Researcher: The target is a DUF7079 domain-containing protein from Burkholderiaceae, with this sequence: MGHQIDQQARERIWTTMAEFFVDNRIDYDYQASKICVYPSKELKKIFFREVAPVCGPNALTAAPPIWLSFDDQTVIDEVRKLLLKRDASAFFRLRHELSVLYLRMTLNGIWQEVEKAITRQRGRATCA

The starting minibinder is: QDLLDFEFESEETLKETKKAASSKEYKKDLLEALADIISGLSAEGKEKYLKAFSEFYKKYLKNQ

Structure prediction before any mutation:
């Protein structure tokens, strides 16, 4: 059995990462400090496969409302809905993979800023 | 941009995606999903995405 980020931690990651999609100035170091304990490979999967399809361009779920900030519970509910749809439908799984490919193409710049911030925070005592 | 460093949720997810992607049952749905994704892109954007999809398909979805 491999180690998994537990559901409570995953929900904290979801709401933290949603802040990278708001339409205002983003404090990458502040947000990264909340999640820098988790492996970058796992965070990259969550970013592109779970959060970006909800909060980013061409969202796969019902459109989230206002983008000045995301309500934490709304983000959690929409990501859970995404994952349930994916588990229930082979068509949705295909569509999800195609969307993730698109998101990888268009959001790589944001991810690079996130990953750099995670690396910076890992050199600090607050990331224990 | 290195789109070939693509990570699926699990080996099972990759296997199921391969099976679905090669299925005649889902061929129309795959084409429809591709059309939806590129519909808002410029001609250059469509070309870039379809090239990336071709490389992604060859590496991950094509049965060998």
């Amino acid at each position: 059995m491999g180690h998994q980020i537990d559901q409570q931690a995953r929900e904290r990651i979801w709401t933290t990462m949603a802040e990278f999609f708001v339409d205002n100035r983003i404090d990458y170091d502040y947000q990264a400090s909340k999640i820098c304990v988790y492996p970058s490979k796992e965070l990259k999967k969550i970013f592109f496969r779970e959060v970006a399809p909800v909060c980013g361009p061409n969202a796969l779920t019902a459109a989230p409302p206002i983008w000045l900030s995301f309500d934490d519970q709304t983000v959690i509910d929409e990501v859970r809905k995404l994952l349930l749809k994916r588990d229930a439908s082979a068509f949705f799984r295909l569509r999800h993979e195609l969307s993730v490919l698109y998101l990888r193409m268009t959001l790589n710049g944001i991810w690079q800023e996130v990953e750099k911030a995670i690396t910076r925070q890992r050199g600090r005592a607050t990331c224990a | 941009q290195d789109l070939l460093d693509f990570e699926f949720e699990s080996e099972e997810t990759l296997k199921e995606t391969k099976k679905a992607a090669s299925s005649k049952e889902y061929k129309k749905d795959l084409l429809e999903a591709l059309a939806d994704i590129i519909s808002g892109l410029s001609a250059e954007g469509k070309e870039k995405y379809l090239k990336a999809f071709s490389e992604f398909y060859k590496k991950y979805l094509k049965n060998q």

Modeller: All structures and outcomes here are computed predictions, not assay measurements.

Researcher: Binder F6, in a loop, rests against target V100 and R104. What does F6Y do?

Modeller: It is predicted to be helpful, and is carried forward. Tyrosine keeps both contacts and hydrogen-bonds to target E97, including its backbone. The added hydroxyl probably explains the gain, which comes despite binder L3 losing target R104 and M105.

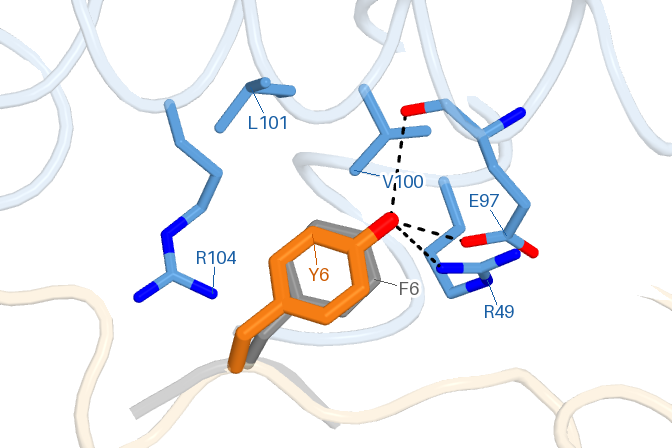
F6Y beside target E97, V100 and R104, with the old side chain gray, the new one orange and target residues blue. Each close-up shows one of several predicted models, with close polar atoms joined by dashes; some don't hold up in repeat predictions, and the text doesn't count them.

Researcher: In helix 1, binder T13 only grazes target E97. How does T13S fare?

Modeller: By the model, it is more likely to bind, so it joins F6Y. Serine merely brushes target R93 and E97, while binder Y26 picks up target F91. These contacts offer no clear explanation.

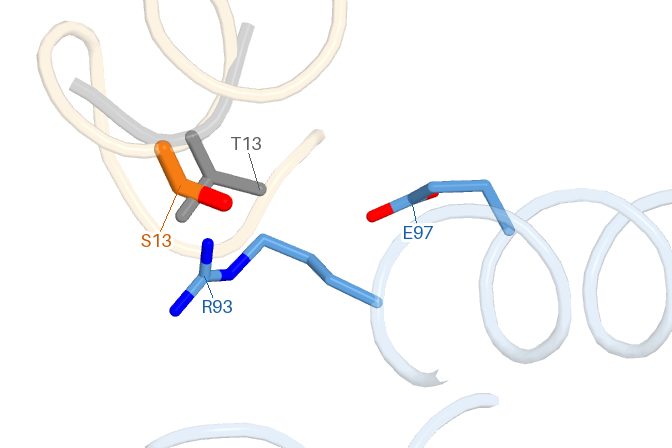
T13S with target R93 and E97.

Researcher: Binder E7, in the loop, hydrogen-bonds through its backbone to target R49. What about E7M?

Modeller: That is predicted to be strongly deleterious, and is dropped. Methionine keeps the backbone bond and lies against target K41 and K45. An acid probably suits this positively charged patch better than a neutral, oily side chain.

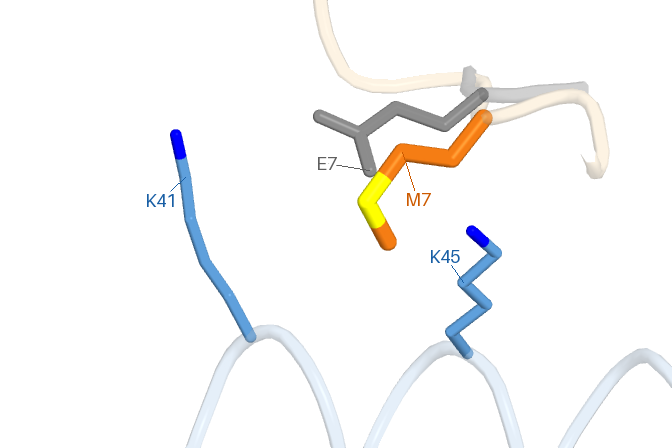
E7M with target K41 and K45.

Researcher: Consider D2N/L30M/L41N/Y49H. Binder D2 makes a backbone hydrogen bond to target R104, L30 touches target L98, and L41 meets target Y102. In helix 3, binder Y49 hydrogen-bonds to the target's L98 backbone and contacts L101, Y102 and M105.

Modeller: This variant is far less likely to bind, by the model, and is discarded. No reliable bound arrangement emerges. Making binder positions 41 and 49 more polar may disrupt hydrophobic packing, but no single substitution can be blamed.

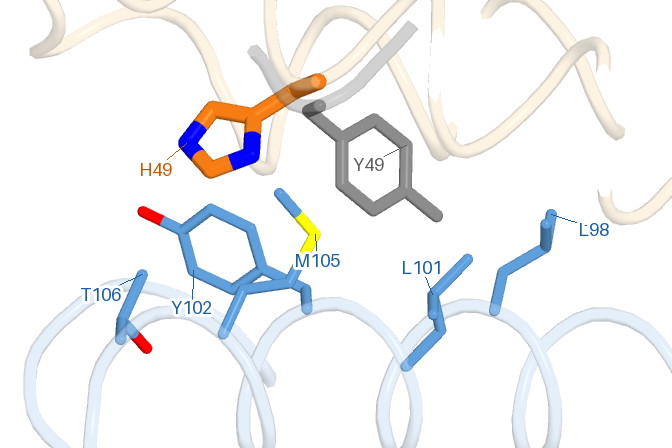
Y49H with target L98, L101, Y102 and M105.

Researcher: Binder T17, in helix 1, sits against target L94. What happens with T17V?

Modeller: The substitution is predicted to be beneficial and enters the best design so far. Valine contacts target R93, L94 and E97. Swapping a hydroxyl for a methyl preserves the branched shape and likely suits the leucine and the carbon stems of its charged neighbors. Binder E7 also gains a salt bridge to target K45.

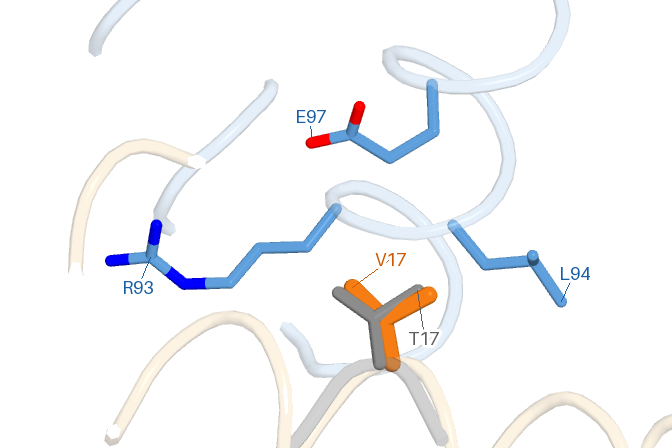
T17V with target R93, L94 and E97.

Researcher: What about D2L/A21K/D29S/F56N? Binder D2 has its backbone bond to target R104. On the binder's helices, A21 touches target L94, D29 meets target F91, and F56 covers target E97 and L101.

Modeller: Together they are predicted to be very harmful, and none is kept. The model cannot place this binder with confidence. A lysine beside target L94 or a missing ring over L101 could be costly, though the effects cannot be separated.

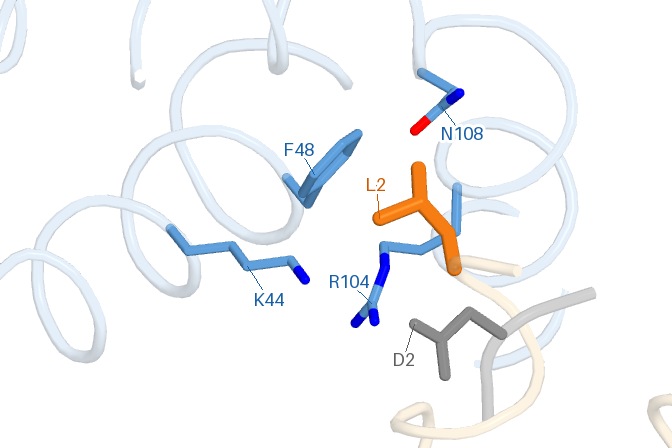
D2L with target K44, F48, R104 and N108.

Researcher: Binder A33, in helix 2, lies against target R95. How does A33Y compare?

Modeller: By the model it is much less likely to bind, so alanine stays. Tyrosine reaches target R95 and L98, but binder A52 loses target M105. The ring may be too bulky to let the helices sit closely against the target.

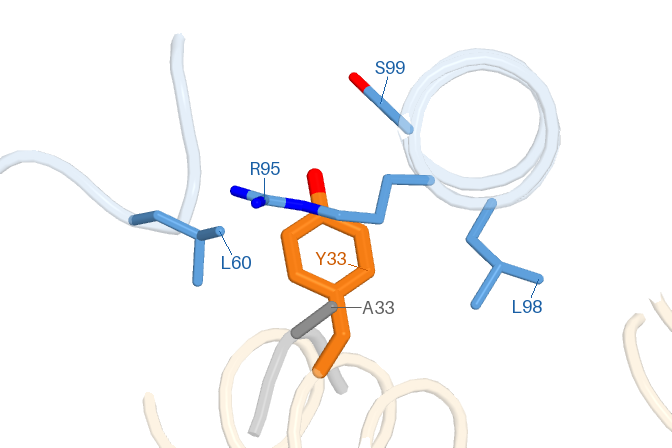
A33Y with target R95, L98 and S99.

Researcher: Back in the loop, binder F8 contacts target E97. What is the effect of F8G?

Modeller: It is predicted to be highly deleterious, and is set aside. Glycine makes no consistent contact, and binder Y6 loses target V100, R104 and its bond to the E97 backbone. Phenylalanine probably helps hold the loop in position, whereas glycine adds flexibility.

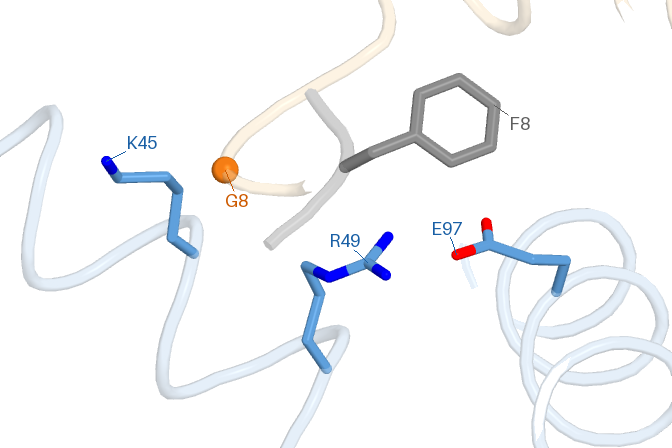
F8G with target K45, R49 and E97.

Researcher: Binder L30, in helix 2, now touches target L94. What does L30M do alone?

Modeller: It is predicted to be neutral, leaving the best design so far unchanged. Methionine keeps that contact, presumably because it is similarly sized and hydrophobic. This suggests it was not the main problem in D2N/L30M/L41N/Y49H.

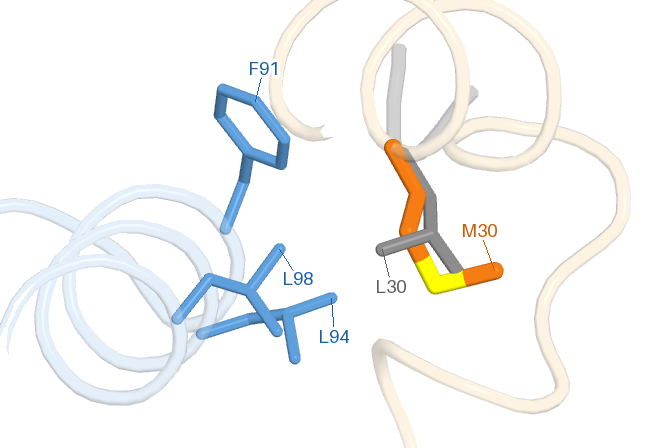
L30M with target F91, L94 and L98.

Researcher: Its neighbor, binder D29, rests on target F91. And D29P?

Modeller: Predicted to be harmless, though it offers no advantage and is not adopted. Proline still meets target F91, so that contact apparently needs no charge. Proline often disrupts helices, but this spot seems to tolerate it.

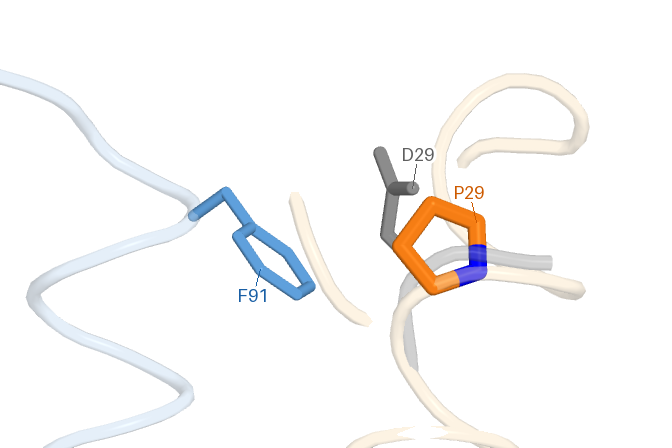
D29P with target F91.

Researcher: Binder E9, in the loop, forms salt bridges with target R49 and R86, and lies near the like-charged target E97. What about E9I?

Modeller: The model makes it far less likely to bind, so glutamate remains. There is no dependable pose to inspect. Isoleucine cannot form those salt bridges, and its branched, nonpolar side chain may offer nothing in exchange here.

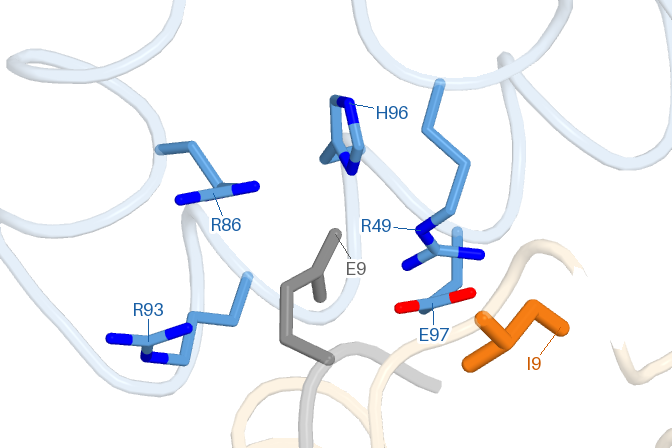
E9I laid onto the earlier design's pose, with target R49, R86 and E97.

Researcher: Take Y6F/L30P/I37D/L41A. Binder Y6 hydrogen-bonds to target E97 and touches V100 and R104, while binder L30 meets target L94. In helix 2, binder I37 contacts target A59, L60, L98 and Y102, and binder L41 also touches that tyrosine.

Modeller: The combination is predicted to be severely harmful and is rejected, with no convincing placement on the target. It reverses F6Y, puts proline in a helix, brings a charge into a hydrophobic patch and shrinks a leucine. Any of these could contribute.

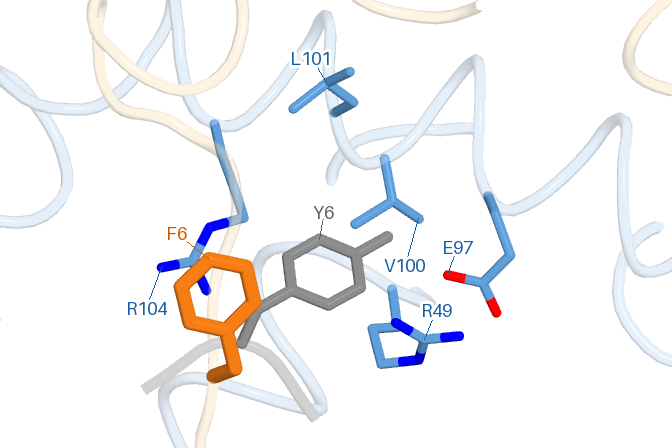
Y6F laid onto the earlier design's pose, with target E97, V100 and R104.

Researcher: With binder I37 against target A59, L60, L98 and Y102, how does I37F fare?

Modeller: It is much less likely to bind, by the model, and isoleucine is retained. Phenylalanine keeps target Y102 but trades the other three for N58 and S99. Binder V17 also loses target L94. The ring probably fits poorly and unsettles the neighboring helix.

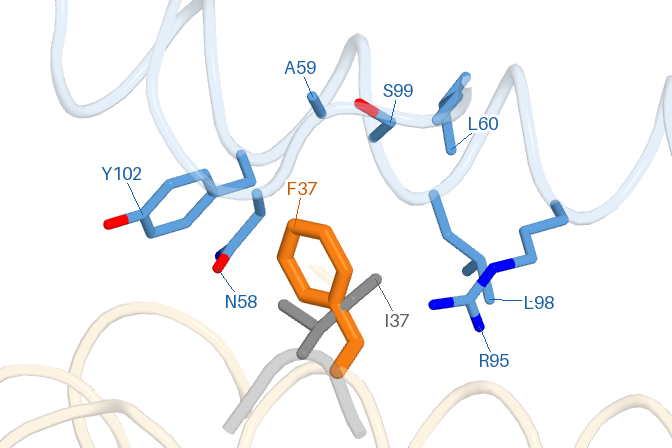
I37F with target N58, A59, L60, L98, S99 and Y102.

Researcher: Binder F8 still touches target E97. What does F8Y do?

Modeller: The prediction is strongly deleterious, so phenylalanine stays. Tyrosine finds no lasting contact, and the loop loses its backbone-mediated bonds with target R49 and E97 and a salt bridge to K44. Since glycine also fares poorly, the position seems to need a ring without a polar tip.

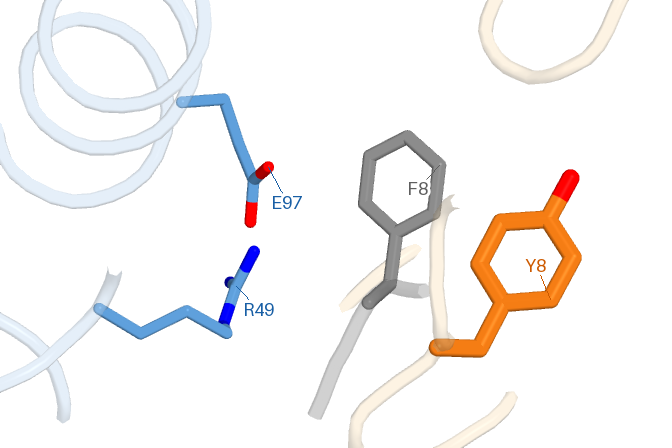
F8Y with target R49 and E97.

Researcher: Consider Y6Q/E9Y/Y26W/L30M. Binder Y6 hydrogen-bonds to target E97 and touches V100 and R104, and binder E9 pairs with target R49 and R86. In helix 2, binder Y26 rests on target F91, and L30 on target L94.

Modeller: This variant is predicted to be beneficial and becomes the best design so far. The binder shifts position. Its Q6 has no stable contact, Y9 skims target R49, E97, L101 and R104, W26 grazes target L94, and M30 keeps that leucine. Binder L3 gains target L101 and R104, including a backbone hydrogen bond, while the loop's salt bridges to target K44 and K45 disappear.

The rearranged loop may explain the gain, but no one substitution earns the credit. Binder Y6 and E9 evidently matter only in some contexts.

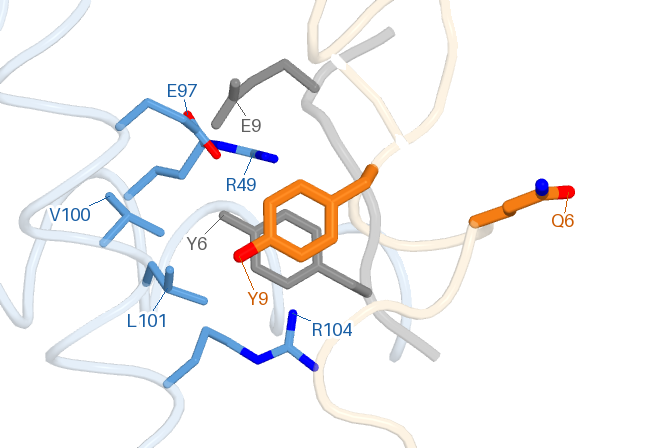
E9Y and Y6Q, with the old binder laid onto the new pose, beside target R49, E97, V100, L101 and R104.

Researcher: Binder I37 now contacts target L98, S99 and Y102. What about I37H?

Modeller: It is predicted to be very harmful, and is not kept. Histidine touches the same three residues, while binder L3 loses target L101 and binder A20 loses target R93 and L94. Together with I37F, this suggests that flat rings suit the site less than a branched aliphatic side chain.

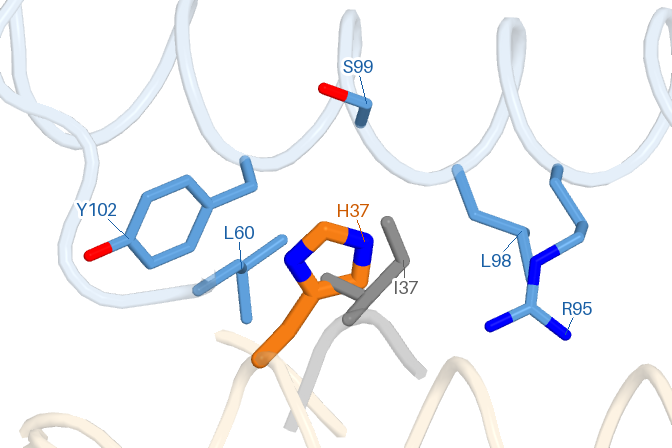
I37H with target L98, S99 and Y102.

Researcher: Binder E32, in helix 2, lies against target F91. How does E32M do?

Modeller: By the model, it is less likely to bind, so glutamate stays. Methionine makes no persistent contact, and binder L3, L14 and V17 lose target L101, E97 and R93 respectively, although new contacts form elsewhere. A hydrophobic side chain apparently gains nothing here, but the reason for the decline is unclear.

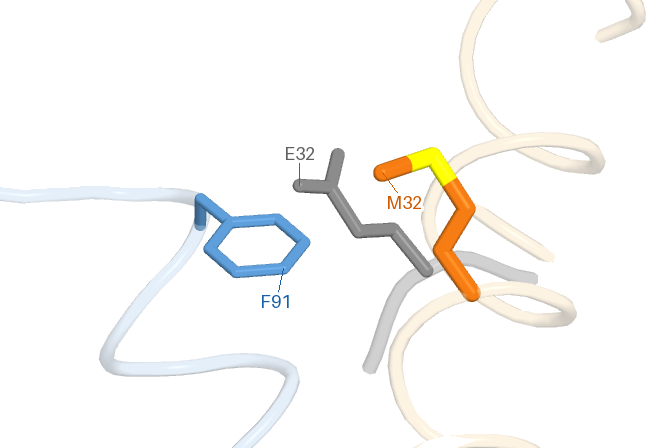
E32M with target F91.

Researcher: Which design is best overall?

Modeller: The one carrying F6Q/E9Y/T13S/T17V/Y26W/L30M relative to the start. It is predicted to be far more likely to bind, with a confidently modelled interface. Its sequence is: QDLLDQEFYSEESLKEVKKAASSKEWKKDMLEALADIISGLSAEGKEKYLKAFSEFYKKYLKNQ

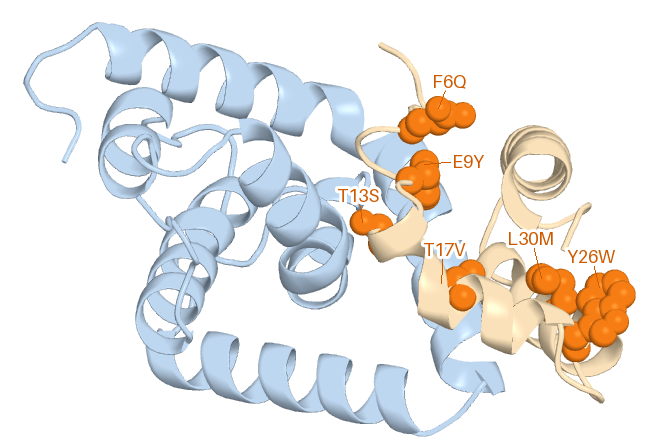
The final complex, with the target pale blue, the binder pale orange and side chains that differ from the start as orange spheres.

Researcher: What does this target want from a binder?

Modeller: The predictions favor hydrophobic cover along the target helix bearing L94, L98, L101, Y102 and M105. Binder A20 and M30 meet L94, while L34, I37 and F53 gather around L98. Binder L41 touches Y102, F56 covers L101, and A52 meets M105. Binder Y49 adds packing and a hydrogen bond to the target's L98 backbone. Several of these were never varied alone, so their roles are inferred from contacts.

Shape appears to matter: the model prefers valine at binder position 17, a small residue at 33 and isoleucine at 37, and accepts leucine or methionine at 30. In the final pose, binder F8 nestles among target K44, K45, F48, R49, V100 and R104, with binder L3 against target L101, R104 and M105. Around the edge, binder D5 and D36 form salt bridges with target R104 and R95.

The predictions argue against rings at binder positions 33 and 37, glycine or tyrosine at 8, isoleucine at 9, and methionine in place of the glutamates at 7 and 32.